# Reshaping a minibinder against a Deinococcus transcriptional regulator

The starting design was a helical minibinder of 69 residues that laid its first two helices against a helix-turn-helix transcriptional regulator from Deinococcus.

Target sequence: MTETAPPLSAPEAGEFLRRKLRERGLTQAQLAARAGIPDPGYLSHLLKGRVNVAGSKYLRAIAGVLGLTAGELRRINPALVVEEVALPALPSPDIPEGLREAGERYAAVDPLIAHPKVQAALAQAGNFYGRGPQTAPEWFRYFTSVREWIEVDP

Starting binder sequence: SLRRRIEEAERLVDRLSKRYDEEGREEELIDFFRDYLAVKDEVAAAESEEEKERILRRAIRRYERLLAQ

A model of the two together, with the target as the first chain:
């Protein structure tokens, strides 16, 4: 995936992180504690944009505490090698085994079935009359019926 | 109607995919899902309901033949 936009500036990254803090209901002190940042003043500088968080050794820990997506993290530092597996994550929704298997078996048909956001969106679809999809093929067939409505970042 | 054709196609896809899976025909199942996604893309690209229905009817006939085997 190639980002065409420039990375966020230090002030832009700081503002983005402050917005995420508000969304998560965390104080700066709580973020520092959870991310293992011993100097709260250093975190304050990152959040104010006086130091660009992109170069901070704490960036991955901050991203994990705030639940940043891979795309969001790349907006801050495009040089990071980021896979969803590499980020400490918010608790994922429970993924039914058949859905996980559909992602494994049918990624060659459409890689979106394996995408973590698609998996999560499908798992959270709860309005099945009757038992809903159970097996991998049933989940994939369901995915084909709703895939145009599933929003993921390119 | 277009909606009726879509529902008909989905029922056939459910039946074929179930058969291929139960019979352990994994490569055929993968090829079938590729075909169905291509059909859906072709329908989405079509400019009129008449063309969309024609694409679906052609696919439905193909799937019915596969089920008859």
């Amino acid at each position: 995936m190639t980002e065409t936009a420039p990375p966020l500036s230090a002030p832009e990254a700081g503002e983005f992180l402050r917005r995420k803090l508000r969304e998560r209901g965390l104080t700066q002190a709580q973020l520092a504690a959870r991310a293992g940042i011993p100097d709260p003043g250093y975190l304050s500088h990152l959040l104010k944009g006086r130091v660009n968080v992109a170069g901070s050794k704490y960036l991955r820990a901050i991203a994990g505490v705030l639940g940043l997506t891979a795309g969001e993290l790349r907006r801050i530092n495009p040089a990071l090698v980021v896979e969803e597996v590499a980020l400490p994550a918010l608790p994922s929704p429970d993924i039914p085994e058949g859905l996980r298997e559909a992602g494994e078996r049918y990624a060659a048909v459409d890689p979106l079935i394996a995408h973590p956001k698609v998996q999560a969106a499908l798992a959270q679809a709860g309005n099945f009359y009757g038992r809903g999809p159970q097996t991998a093929p049933e989940w994939f067939r369901y995915f084909t019926s709703v895939r145009e409505w599933i929003e993921v970042d390119p | 109607s277009l909606r009726r054709r879509i529902e008909e196609a989905e029922r056939l896809v459910d039946r074929l995919s179930k058969r291929y899976d139960e019979e352990g025909r994994e490569e055929e199942l993968i090829d079938f899902f590729r075909d169905y996604l291509a059909v859906k893309d072709e329908v989405a690209a079509a400019e009129s309901e008449e063309e969309k229905e024609r694409i679906l009817r052609r696919a439905i006939r193909r799937y019915e033949r596969l089920l008859a085997q």

None of these binders was made or assayed; all structures and binding effects are computed predictions.

Every residue numbered above 100 here belongs to the target, and the rest belong to the binder. Helix 2 supplied the hydrophobic center, where F33 sat among Y106, V109, P137 and F140, flanked by L29, I30 and L37. Salt bridges ringed this patch: E10 and D14 paired with R141, D21 and E26 with R105, and D41 with R147. Each variant was built on, and compared with, the best design up to that point, called the reference.

## 1. L37M

L37, on helix 2, lay against the target's F140, T144 and R147. With methionine in its place, predicted binding was judged about equivalent, and leucine stayed. M37 kept those neighbors and also reached D110. The site apparently accepted a longer, more flexible hydrophobic chain without rewarding it.

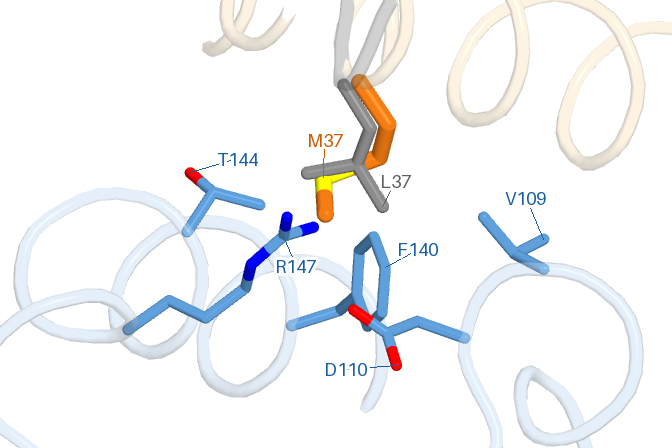
L37M, with the old side chain in gray, the new one in orange, and target residues V109, D110, F140, T144 and R147 in blue. In every panel, a dashed line is a polar contact in that particular model; the text follows the consensus of the predictions, so the two can differ.

## 2. E7R

E7, on helix 1, had no lasting contact with the target, and this substitution reversed its charge. The takeaway was that predicted binding improved, making E7R the reference. R7 did not engage the target either, although E10 settled against R141 and L29 left P137. These small shifts offered no clear explanation for the gain.

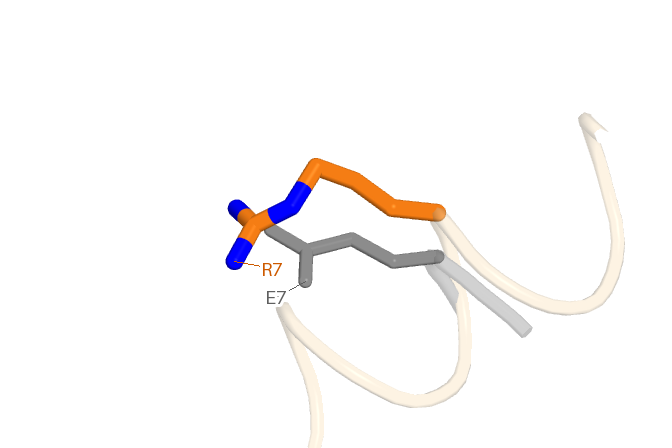
E7R, with no target residue near enough to be drawn.

## 3. S17V

S17, on helix 1, only grazed the target's P137. With valine there, modelled engagement remained about steady, and the substitution was not kept. V17 was just as marginal a contact. L29 regained P137, but the E10–R141 and D21–R105 salt bridges disappeared, so gains and losses may have cancelled.

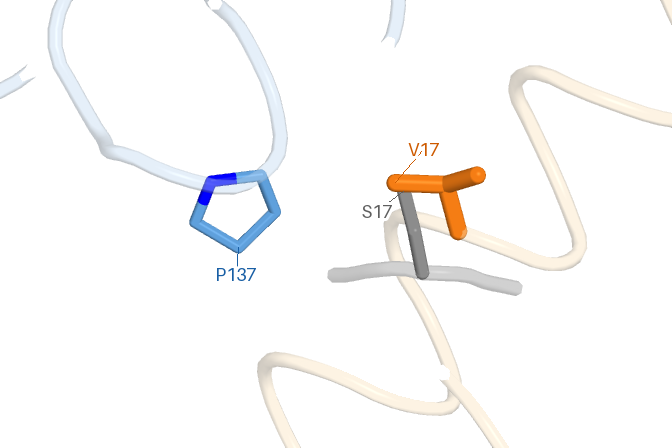
S17V beside the target's P137.

## 4. F33M

Methionine replaced F33, the helix 2 ring nestled among Y106, V109, P137 and F140. Predicted binding suffered badly, and phenylalanine was retained. The variant could not be placed reliably on the target, leaving its contacts unknown. A flexible thioether probably could not reproduce the broad, rigid surface that the ring offered its neighbors.

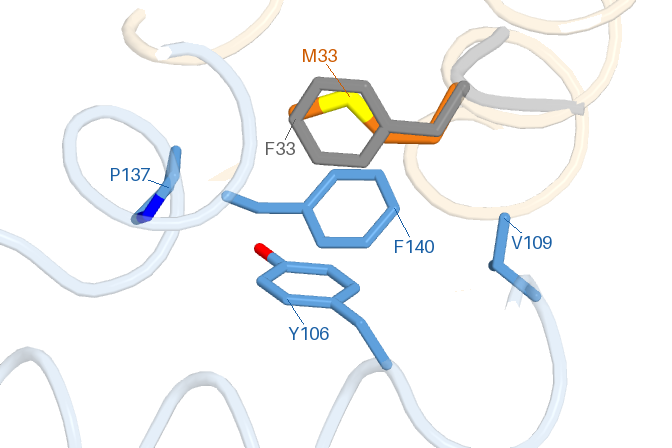
F33M among target residues Y106, V109, P137 and F140.

## 5. D21E

D21, on helix 1, paired with R105 and rested against P137; glutamate lengthened it by one methylene. Set against the reference, the variant was predicted to bind worse and was dropped. Its position on the target was uncertain. Since the charge was unchanged, extra reach or flexibility was a plausible cause.

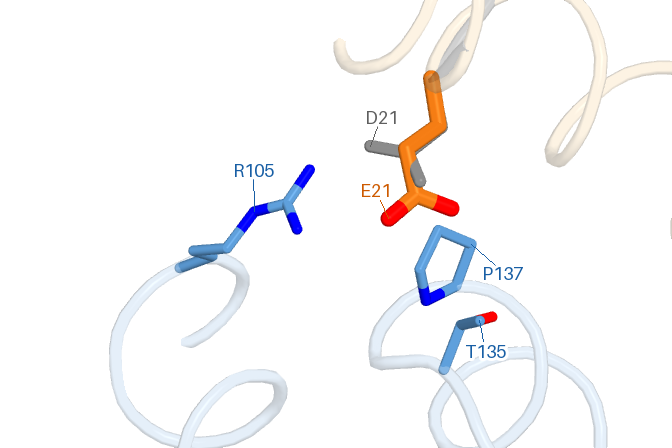
D21E, superimposed on the reference pose, with target residues R105, T135 and P137.

## 6. D14E

The same lengthening was applied to D14, which lay against R141 and formed a salt bridge with it. Computed binding deteriorated, so aspartate stayed. E14 still touched R141 but lost the salt bridge, and E10 lost its hold on that arginine altogether. The shorter acid seemed to let neighboring turns of helix 1 share R141.

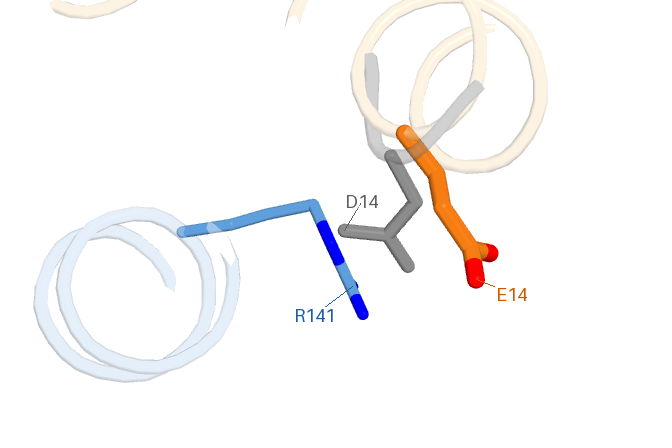
D14E beside the target's R141.

## 7. R34L

R34, on helix 2, hydrogen-bonded to the backbone of A108 and leaned on V109. With leucine there, predicted engagement faded sharply, and the reference stood. No trustworthy arrangement of the complex emerged. Leucine might suit V109, but its side chain cannot donate a hydrogen bond, which may account for the loss.

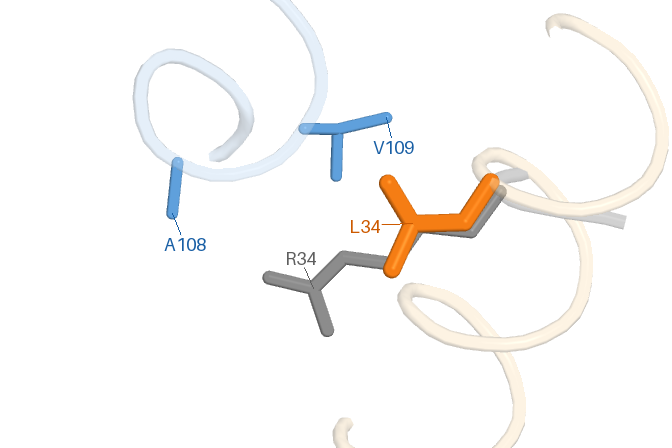
R34L with target residues A108 and V109.

## 8. S17F, I30W, F33L and K40N

This variant enlarged S17, at the edge of P137, and I30, against Y106 and V109. It also shrank the central F33 and shortened K40, which touched T144. Modelled binding suffered heavily, and nothing was carried forward. The binding geometry was unresolved. Crowding at the rim and lost packing at the center were both possible, but no substitution could be singled out.

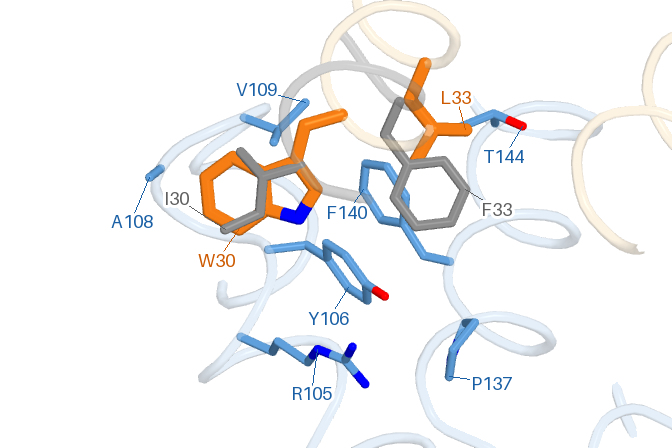
F33L and I30W with target residues R105, Y106, A108, V109, P137, F140 and T144.

## 9. F33Y, L37Q, K40L and A45S

On helix 2, the central F33 gained a hydroxyl, and L37, then against V109 and T144, became glutamine. K40, beside T144, became leucine, while A45, off the interface, became serine. Predicted binding was judged far worse than the reference, and the set was discarded. No dependable complex was obtained. Polar groups may have been costly to bury in the hydrophobic patch, though the individual effects were inseparable.

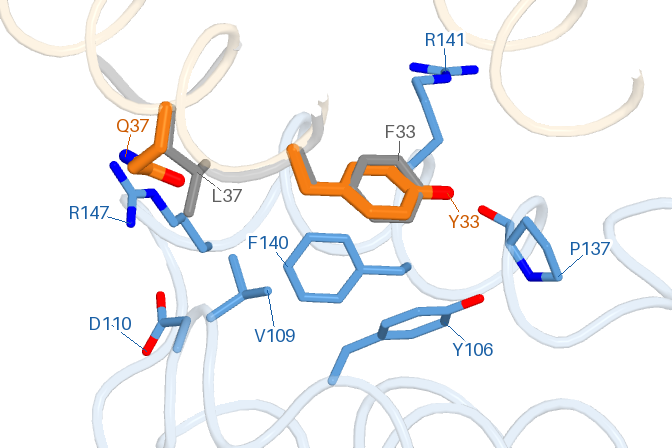
F33Y and L37Q, superimposed on the reference pose, with target residues including Y106, V109, P137 and F140.

## 10. E10R, D14V, D21G and L37Y

Three helix 1 acids were replaced: E10 and D14, partners of R141, and D21, partner of R105. L37, against V109 and T144, became tyrosine. Here computed binding deteriorated steeply, and the reference was unchanged. The new contacts could not be established. Removing acids and putting arginine opposite R141 plausibly spoiled the charge complementarity, although a helix-weakening glycine or the bulky tyrosine could have contributed.

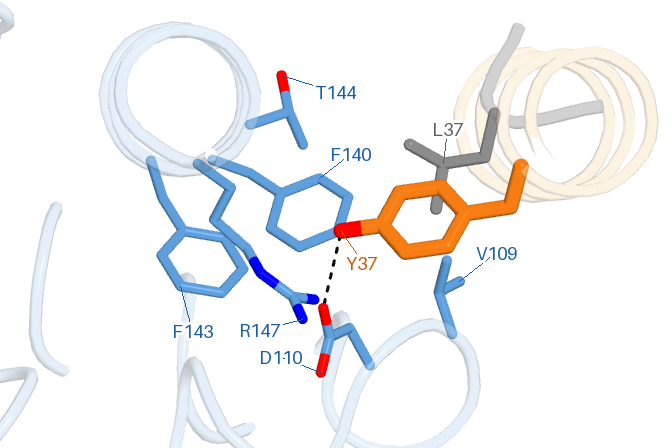
L37Y with target residues V109, D110, F140, F143, T144 and R147.

## 11. K40L

K40, which rested on the target's T144, was changed to leucine on its own. Predicted engagement strengthened, and K40L joined E7R in the reference. L40 only brushed T144, so added packing was an unlikely reason. Removing a positive charge near an arginine-rich surface may have helped. Any such benefit had been masked in variant 9.

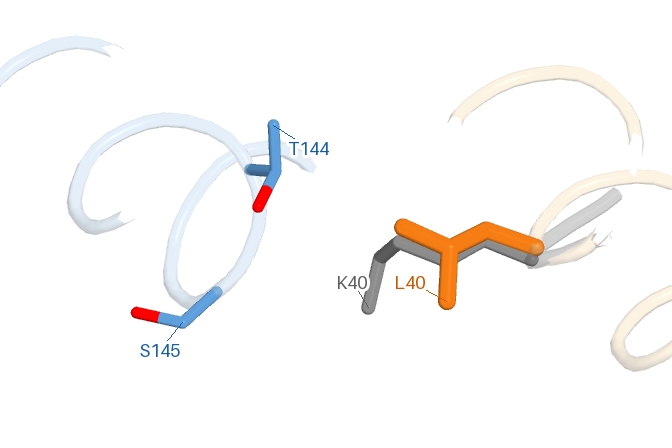
K40L with target residues T144 and S145.

## 12. D14N, S17A, F33Q and L37F

These substitutions neutralized D14 opposite R141, trimmed S17 near P137, made the central F33 polar, and enlarged L37 against V109, T144 and R147. Expected binding suffered greatly, and all four were dropped. The binder found no convincing placement. Losing F33 was a likely contributor, and a new ring one turn away did not rescue the combination.

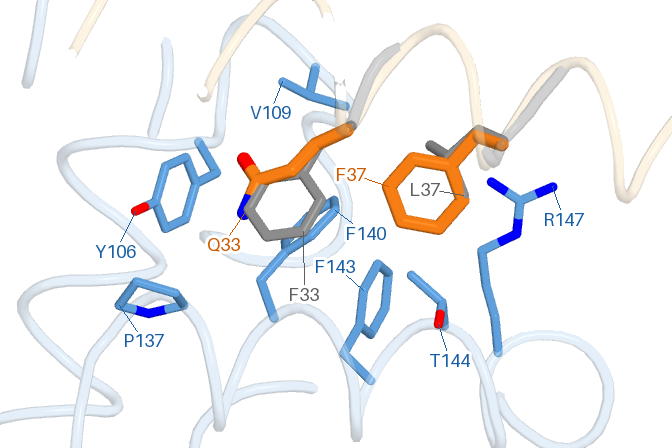
L37F and F33Q, superimposed on the reference pose, with target residues including Y106, V109, F140 and T144.

## 13. D21E, I30L, L37M and V39A

Conservative substitutions were made at D21 (against R105 and P137), I30 (against Y106 and V109), L37 (against V109, T144 and R147) and V39, which lay off the interface. The variant was predicted to bind far worse than the reference and was set aside. E21 kept its partners, L30 lost V109, and M37 exchanged V109 for D110 and F140. Poorer coverage of V109 may have mattered, but D21E had already been unfavorable alone, and A39 could have loosened the binder's own fold.

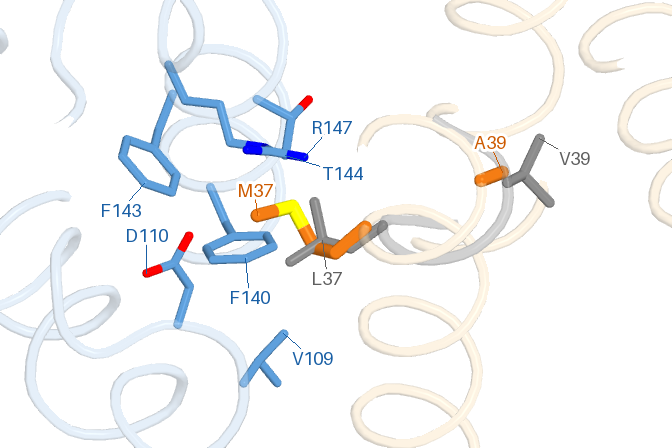
L37M and V39A with target residues V109, D110, F140, F143, T144 and R147.

## 14. I6R, S17V, E26D and A44K

I6 and A44, neither in steady contact with the target, became basic. S17, skimming P137, became valine, and E26, paired with R105, was shortened. The upshot was improved predicted binding, and all four entered the reference. V17 and L29 now sat against P137, and L37 reached F140. R6, D26 and K44 made no persistent contacts, and helix 1 loosened around R141, losing the E10 salt bridge. Better hydrophobic packing may have outweighed the lost ion pairs, but S17V alone had been neutral, so the credit belonged to the combination.

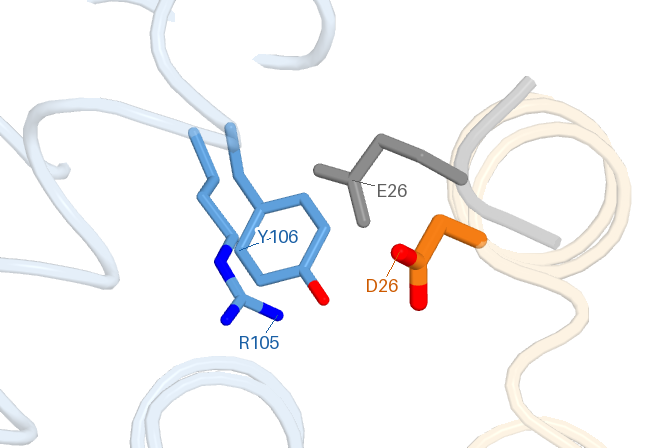
E26D with target residues R105 and Y106.

## 15. L37A

L37, by now touching V109, D110, F140, T144 and R147, was cut back to alanine. Modelled engagement faded, and leucine was kept. A37 no longer reached the target, and the D41–R147 salt bridge also disappeared. A larger side chain here probably both covered the surface and helped position R147.

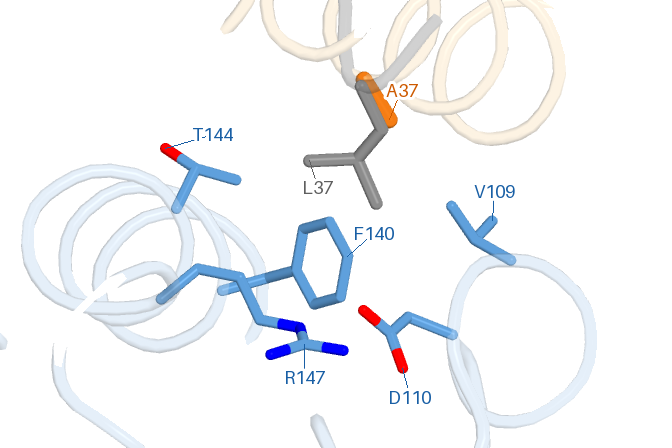
L37A with target residues V109, D110, F140, T144 and R147.

## 16. F33L

F33, then contacting Y106, V109, P137, F140 and R141, became leucine with no accompanying change. Predicted binding suffered severely, and the reference stood. L33 retained Y106, V109 and F140 but fell short of P137 and R141. The E10–R141 salt bridge and the R34–A108 hydrogen bond returned without compensating, suggesting that filling the center mattered more.

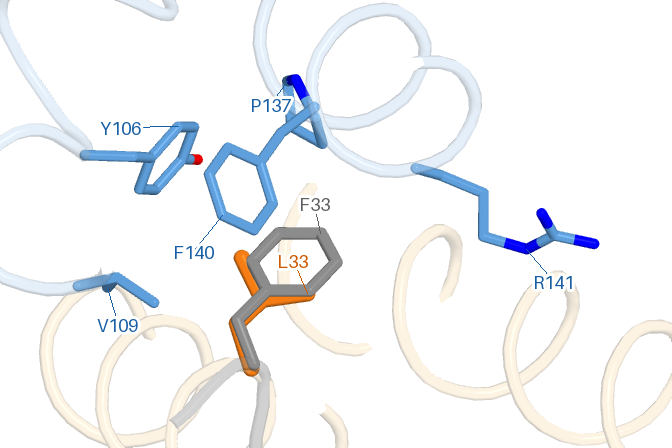
F33L among target residues Y106, V109, P137, F140 and R141.

## 17. E10Y, L29Q, F33M and L37V

E10, against R141, became aromatic, and L29, against P137, became polar. F33 and L37, which shared V109 and F140, became methionine and valine. Computed binding was judged far worse, and the variant was not adopted. Its placement was too uncertain to interpret. F33M had been very damaging alone and may have sufficed here, though the others could have added to it.

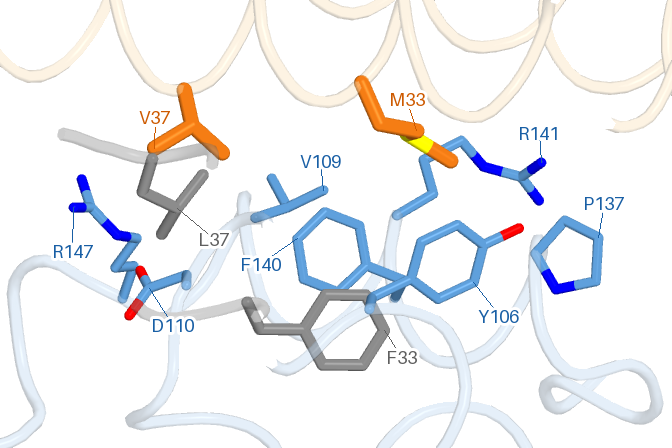
L37V and F33M with target residues including Y106, V109, P137, F140 and R147.

## The final design and what the target wants

The best design was variant 14, which carried I6R, E7R, S17V, E26D, K40L and A44K. It was predicted to bind far better than the start, with a confidently modelled interface.

Final binder sequence: SLRRRRREAERLVDRLVKRYDEEGRDEELIDFFRDYLAVLDEVKAAESEEEKERILRRAIRRYERLLAQ

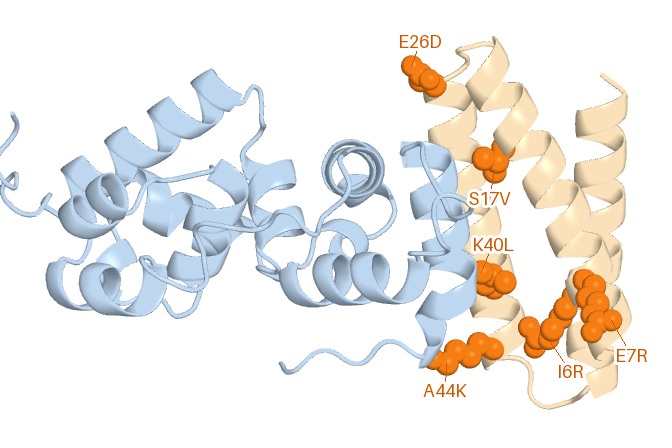
The final complex, with the target in pale blue, the binder in pale orange, and side chains that differ from the start as orange spheres.

Above all, the predictions favored phenylalanine at binder position 33, spanning the target's Y106, V109, P137, F140 and R141. Every variant that replaced it fared far worse. Position 37 needed a sizeable hydrophobic chain: leucine served, methionine alone was tolerated, and alanine appeared too small. Around this center, V17, D21 and L29 enclosed P137, I30 met Y106, and Y36 met T144.

At the rim, the predictions favored acids facing the target's arginines, with D14 pairing with R141 and D41 with R147. Aspartate was preferred to glutamate at positions 14 and 21, and leucine to lysine at 40. Arginine was much preferred to leucine at 34, although its contacts did not persist in the final model. Arginine at 7 helped without touching the target.

The changes to avoid, on these predictions, were shrinking the hydrophobic center, lengthening the short acids and, less certainly, making the center polar. Even conservative substitutions could be costly, and added contacts did not by themselves mean better predicted binding.